# Changing a minibinder against UPF0235 protein UT36_C0004G0022

Target sequence: MDKTIPRYYRLKVIPKSSTTELVEIMSDGTLKIRVAAPPEKGKANAELIKFLSNHFGVLKTAITIVSGKSEPLKLIRITK

Starting binder sequence: QENVTRDRLDRLFRQMERIFQRYSRRLKALRGGAADDDDYAADDDEDEEGGSPEYRRLYRRMRRVMARILNRIQRLADRYLAQQ

Backbone model:
């Protein structure tokens, strides 16, 4: 079977941290993540995608930020 | 090539995306913006205490609504996969 069901995760992202890490899983399932990246648009999102790729064991291309690219509250979709 | 259940899942995915986007826009409007100019707001452990009462109420509602939708989707996805 070649079709997969995408998985969605809600994130709360804290930029400009000393480390990139999952801080907690909130009671509603939201992943609270610190990112160690400068406060430039795009660089923090790239660090986040790199972290999620490692965390979930998927290729970076399997991860899409479907909403909240410039906001701390993000919705992502993982298709692999 | 899948049955109607896959179509229902796809519709729920799109609905969830729209609902999240609507809440995200409303929350952004209530926040007022100084801290979020650095790509992202630095909101360590102040979520339930930060922001106006309106912001906190809307944020809690969003969390409840989104959790309910994701739980429904997960249950439907589990049934769909069990039928394969």
């Amino acid at each position: 079977m070649d079709k997969t069901i995408p998985r969605y995760y809600r994130l709360k992202v804290i930029p400009k941290s000393s480390t990139t890490e999952l801080v907690e899983i909130m009671s509603d399932g939201t992943l609270k993540i610190r990112v160690a990246a400068p406060p430039e648009k795009g660089k923090a999102n790239a660090e986040l995608i790199k972290f999620l790729s490692n965390h979930f064991g998927v290729l970076k291309t399997a991860i899409t930020i479907v909403s909240g690219k410039s906001e701390p509250l993000k919705l992502i979709r993982i298709t692999k | 090539q899948e049955n109607v259940t896959r179509d229902r899942l796809d519709r729920l995915f799109r609905q969830m995306e729209r609902i999240f986007q609507r809440y995200s826009r409303r929350l952004k409007a209530l926040r007022g913006g100084a801290a979020d100019d650095d790509d992202y707001a630095a909101d360590d452990d102040e979520d339930e205490e930060g922001g106006s009462p309106e912001y906190r109420r809307l944020y809690r509602r969003m969390r409840r609504v989104m959790a309910r939708i994701l739980n429904r989707i997960q249950r439907l996805a589990d049934r769909y996969l069990a039928q394969q």

The target is UPF0235 protein UT36_C0004G0022, or possibly one domain of it, from unclassified Candidatus Peregrinibacteria. The site spans strands carrying target Y8, R10, V66, L75 and R77, along with loops around I5, D28, P39 and E71. The 84-residue binder meets it with two helices and the acidic loop between them.

All structures and changes in binding described here are computed, not measured. Each design is built on and compared with the incumbent, the best design so far.

## 1. R63M

Binder R63, on helix 2, forms a salt bridge with target D28 and a hydrogen bond to S27. With methionine in its place, the design is a far poorer predicted binder. M63 lies against target R10, D28 and T30 but makes neither polar link. Nonpolar contact appears to be a poor substitute for a positive charge beside the aspartate.

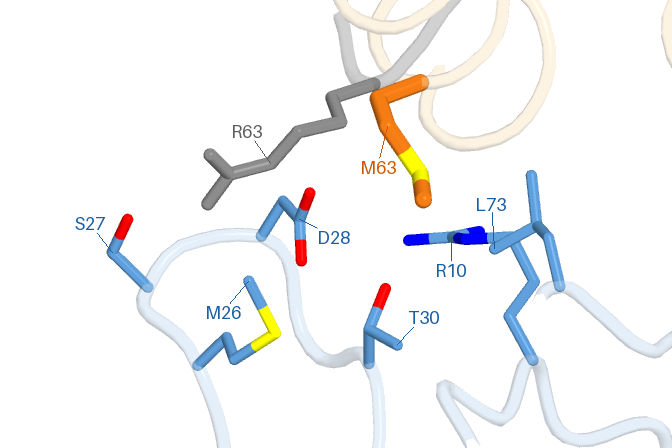
R63M near target R10, S27, D28 and T30, with the old side chain gray, the new one orange and the target's residues blue. Dashes in these pictures mark polar contacts in a single prediction; the text goes by what most predictions agree on, which may be fewer bonds.

## 2. R63N

The same arginine, partner to target S27 and D28, becomes a short, neutral asparagine. This design comes out far behind in the prediction. N63 hydrogen bonds to target R10 and D28, yet cannot form a salt bridge. That suggests polarity alone does not replace arginine's charge and reach.

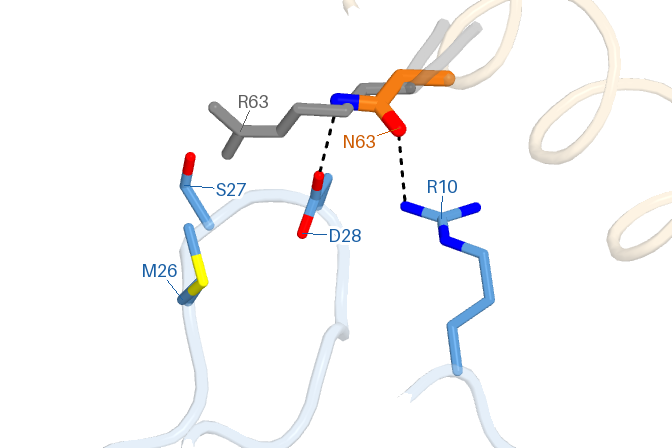
R63N with target R10, M26, S27 and D28.

## 3. F20Q

Binder F20, on helix 1, nestles among target R10, S67, L73, K74 and L75. Glutamine here makes a much poorer predicted binder. The complex cannot be modelled with confidence, so the new contacts are unknown. The two leucines and the aliphatic stems of the basic residues probably need a large hydrophobic partner.

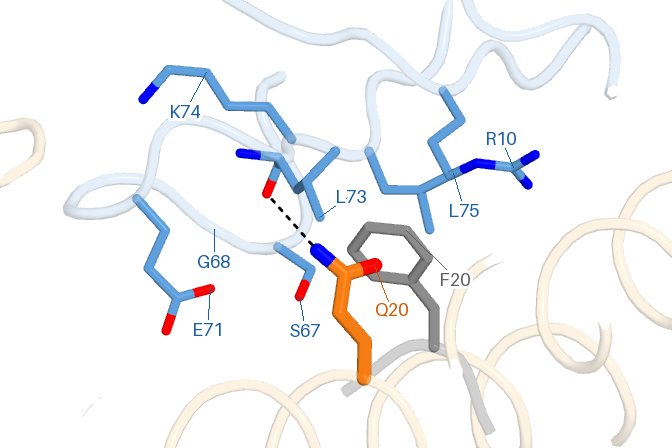
F20Q among target R10, S67, L73, K74 and L75.

## 4. A67I

Binder A67, on helix 2, only grazes target R10 and D28. The prediction puts the isoleucine version well behind the incumbent. I67 presses against D28, while binder R63 loses its hydrogen bond to target S27 and binder K28 its salt bridge to target E71. A stiff, β-branched side chain may fit badly here and shift the binder, despite a few contacts gained elsewhere.

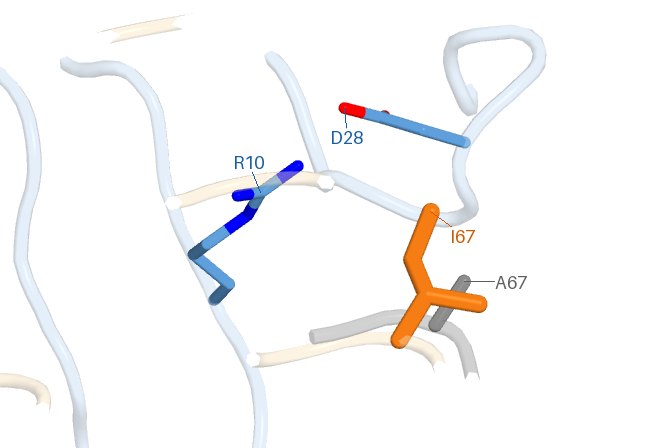
A67I beside target R10 and D28.

## 5. E17Y

Binder E17, on helix 1, hydrogen bonds to target Y8, rests against Y8 and V66, and forms a salt bridge with R77. Changing it to tyrosine gives a far poorer predicted binder. No reliable placement emerges for the complex. The likely cause is the loss of the carboxylate, which can serve both Y8 and R77.

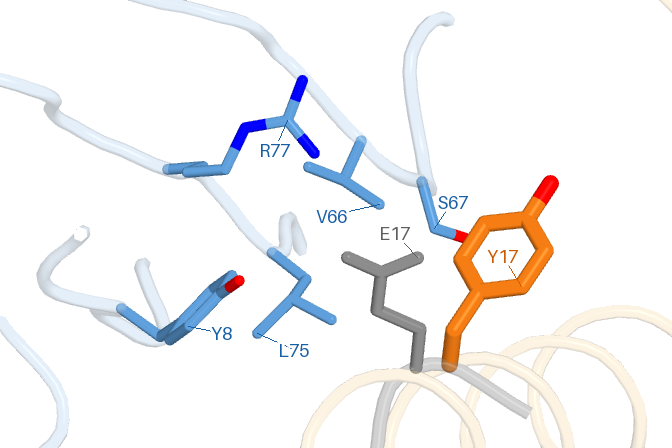
E17Y with target Y8, V66 and R77.

## 6. L70H

Binder L70, on helix 2, leans on target R10. With histidine there, the design is a better predicted binder and becomes the incumbent. H70 hydrogen bonds to R10 and to the backbone of target Y8, and also packs against Y8. A flat ring seems to suit this stretch of strand, reaching a residue that leucine does not.

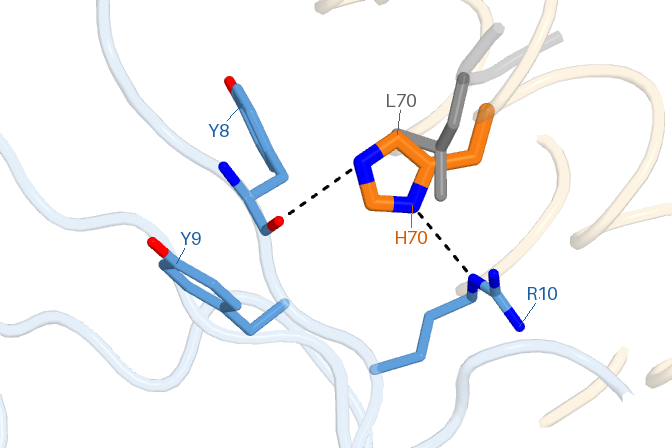
L70H alongside target Y8, Y9 and R10.

## 7. H70F

Phenylalanine replaces binder H70, which has hydrogen bonds to target R10 and the Y8 backbone. The two designs come out about level in the prediction, so histidine stays. F70 makes no hydrogen bonds but covers target Y8, Y9, R10 and L75. Broader packing apparently offsets the lost bonds, and the ring may be what both residues have over leucine.

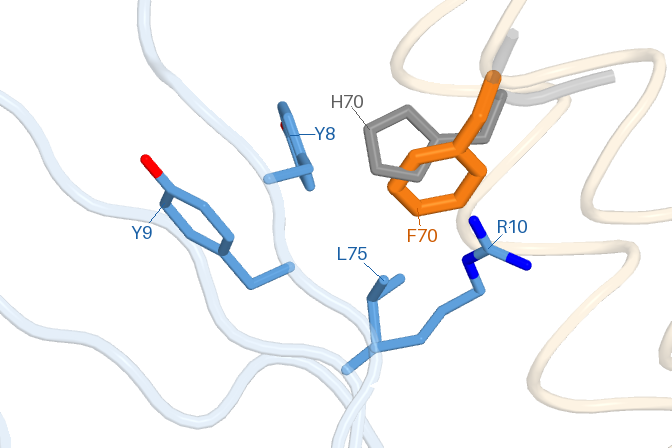
H70F with target Y8, Y9, R10 and L75.

## 8. R63E

Binder R63, still salt-bridged to target D28, has its charge reversed. The result is a poorer predicted binder. E63 sits close to D28, where the like charges presumably repel, and binder H70 loses its hold on target Y8. The contacts do not explain why the setback is smaller than with methionine or asparagine, though the incumbent is now different.

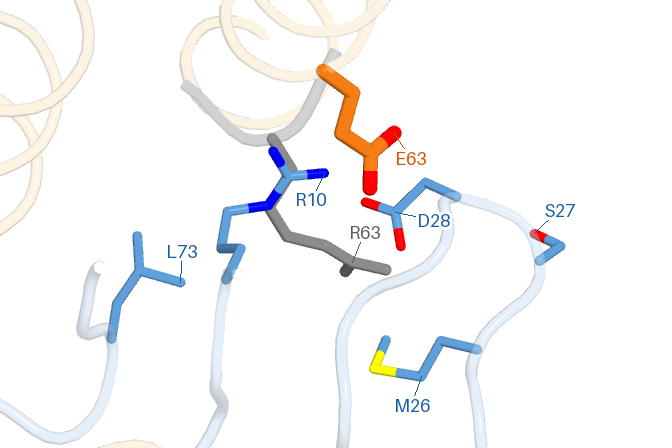
R63E near target R10, S27 and D28.

## 9. A67Q

Binder A67, at the fringe of target R10 and D28, becomes glutamine. The design is neither ahead nor behind in the prediction, and alanine is kept. Q67 has just as little contact with those residues, and the loss of binder H70's contacts with target Y8 carries no clear cost. Glutamine's flexibility may let it avoid the interface, suggesting that isoleucine's problem is shape more than size.

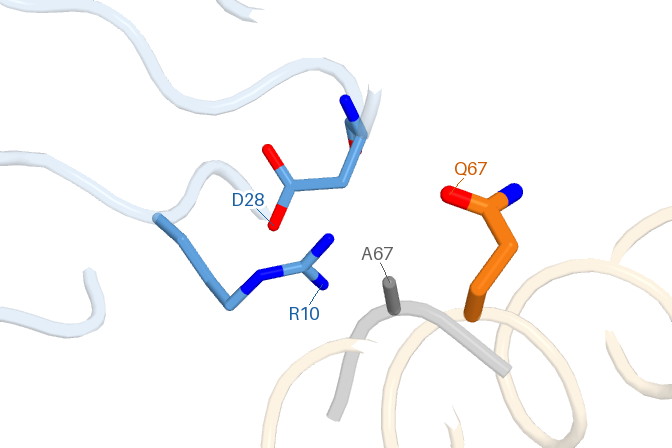
A67Q beside target R10 and D28.

## 10. M66G

Binder M66, on helix 2, lies against target R10, and glycine removes its side chain altogether. This design comes out ahead in the prediction and takes over as the incumbent, carrying M66G/L70H.

G66 hardly reaches R10, but the contacts of helix 1 rearrange. Binder Q21 hydrogen bonds to the backbone of target V66 and packs against S67, and binder S24 bonds to the backbone of target G68. Meanwhile binder F20 lets go of target S67, L73 and K74. Glycine usually destabilizes a helix, so the benefit may come from making room for the binder to settle differently.

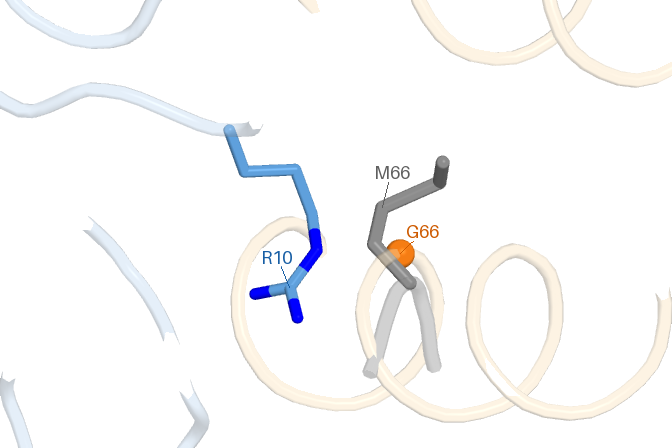
M66G next to target R10.

## 11. E17Q

Binder E17, which engages target Y8, V66 and R77, becomes glutamine, similar in shape but uncharged. The design falls far behind in the prediction. As with tyrosine, the binder's placement is too uncertain to read contacts from. Since even this close match fares badly, the negative charge facing R77 is probably what matters.

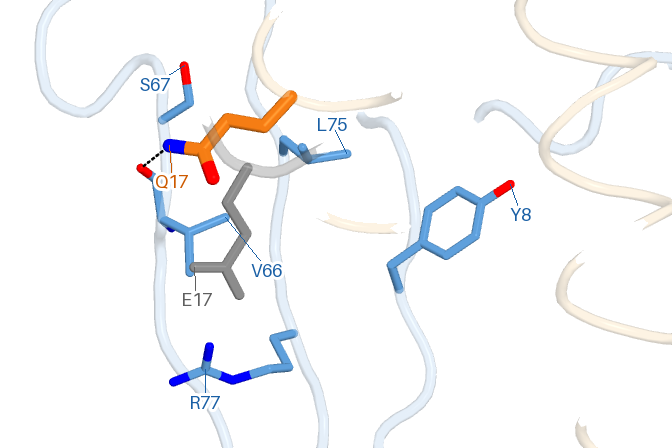
E17Q with target Y8, V66 and R77.

## 12. I73V

Binder I73, on helix 2, has no lasting contact with the target. Shortening it to valine leaves predicted binding about the same, and the incumbent stands. V73 also stays clear of the target. In the binder's loop, D38 and D39 gain contacts while Y40 loses target V13, P15 and A44, which may simply reflect a mobile loop.

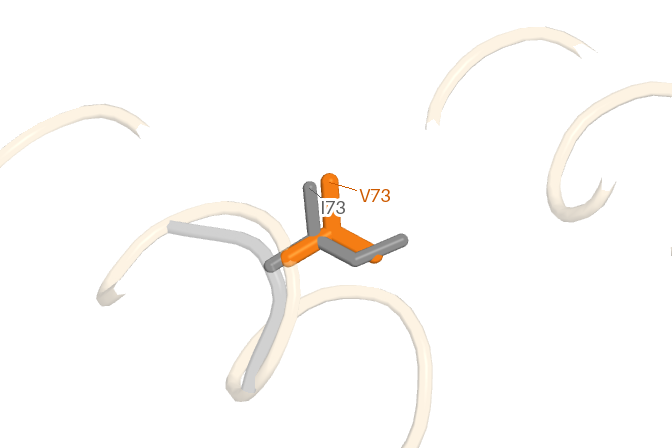
I73V, with no target residue near enough to be drawn.

## 13. L9V

Binder L9, early in helix 1, just brushes target I5. The valine version is a comparable predicted binder and is not carried forward. V9 packs against I5, but binder F13 loses target P6 and the binder's loop gives up some contacts. These small shifts seem to cancel.

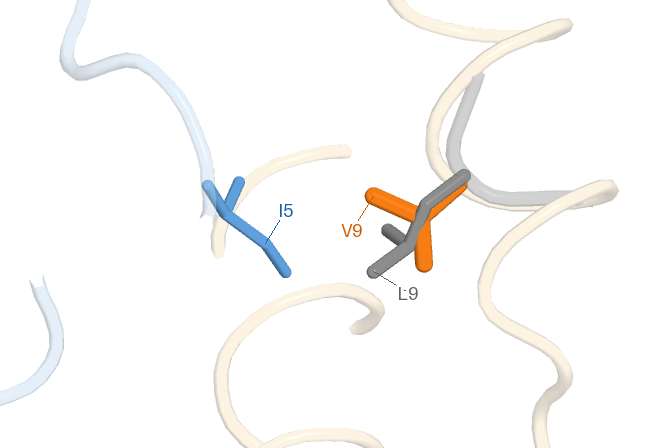
L9V next to target I5.

## 14. D38Y

Binder D38, in the loop, makes only glancing contact with target P39, E40 and S70. With tyrosine there, the design runs even with the incumbent in the prediction, so aspartate remains. Y38 spreads over target P15, S70, E71 and P72, while binder Y40 loses target V13 and K74 and binder D39 loses its bond to the target G42 backbone. The new ring probably trades one set of loop contacts for another.

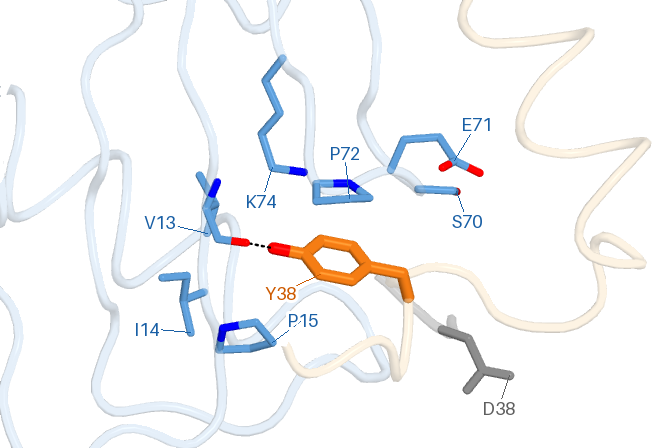
D38Y with target P15, S70, E71 and P72, the old binder overlaid on the new pose.

## 15. S24A

Binder S24, on helix 1, hydrogen bonds to the backbone of target G68. Alanine makes no clear difference to the prediction, and serine is retained. A24 only skims target S67, G68 and E71, while the backbones of binder F20 and Q21 gain hydrogen bonds to S67. The serine's bond thus looks replaceable, and is unlikely to explain the M66G result alone.

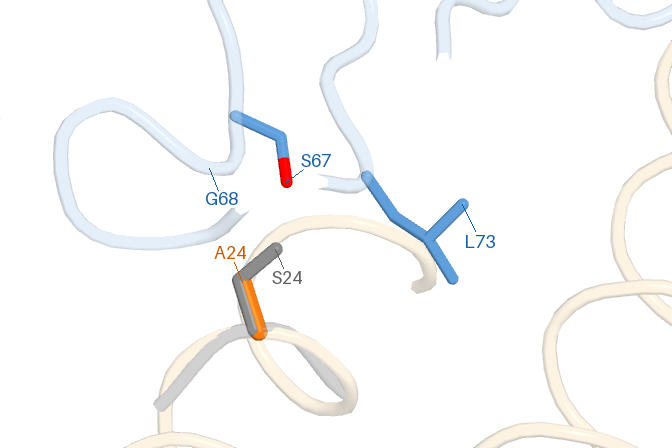
S24A near target S67, G68 and L73.

## 16. A41Q

Binder A41, in the loop, has no consistent partner on the target. The glutamine design is about as good a predicted binder as the incumbent, which stays. Q41 lightly touches target P39, E71 and P72. Binder D38 gains a backbone hydrogen bond to target S70 as binder D45 loses one to target K12, again suggesting an exchange with no net benefit.

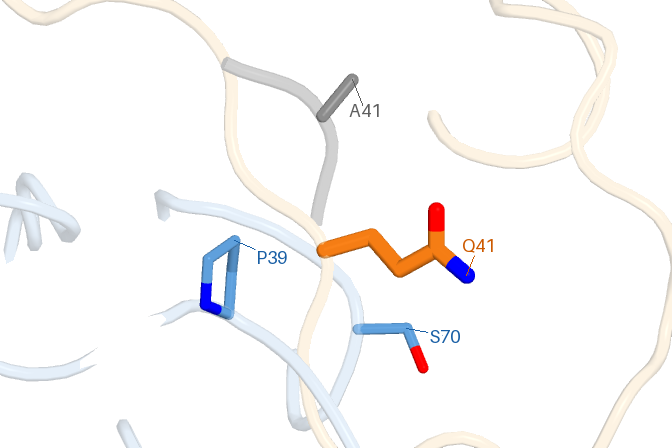
A41Q near target P39 and S70, the old binder overlaid on the new pose.

## The best design

The best design is design 10, the starting binder with M66G/L70H. It is a better predicted binder than the start, and its interface is modelled with confidence.

Final binder sequence: QENVTRDRLDRLFRQMERIFQRYSRRLKALRGGAADDDDYAADDDEDEEGGSPEYRRLYRRMRRVGARIHNRIQRLADRYLAQQ

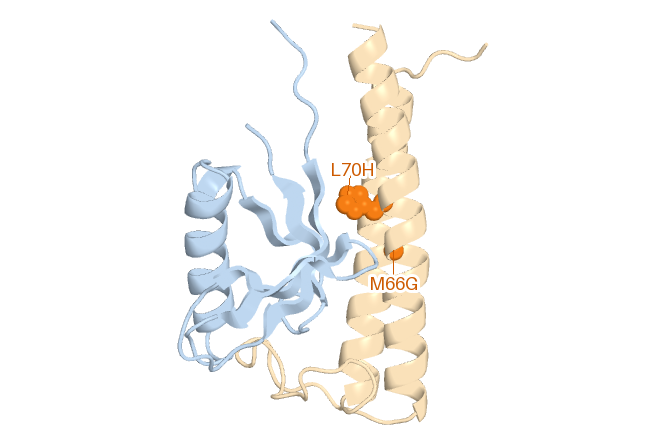
The whole final complex, with the target pale blue, the binder pale orange and the changed positions, M66G/L70H, as orange spheres.

## What the target wants

The predictions favor keeping three binder anchors: a glutamate at 17 for target Y8 and R77, a large hydrophobic residue at 20 against target R10 and L75, and an arginine at 63 opposite target D28. Near target R10 they also favor a ring at binder position 70, either histidine or phenylalanine, and glycine over methionine at 66. Binder F13, M16, Y80 and L81 cover target I5, P6 and Y8, though their importance is untested.

The changes tried at binder positions 9, 24, 38, 41 and 73 make little predicted difference, and extra loop contacts bring no clear gain. The predictions argue against removing the charge at 17, neutralizing or reversing it at 63, making 20 polar, or putting a branched isoleucine at 67, where alanine and glutamine both fit.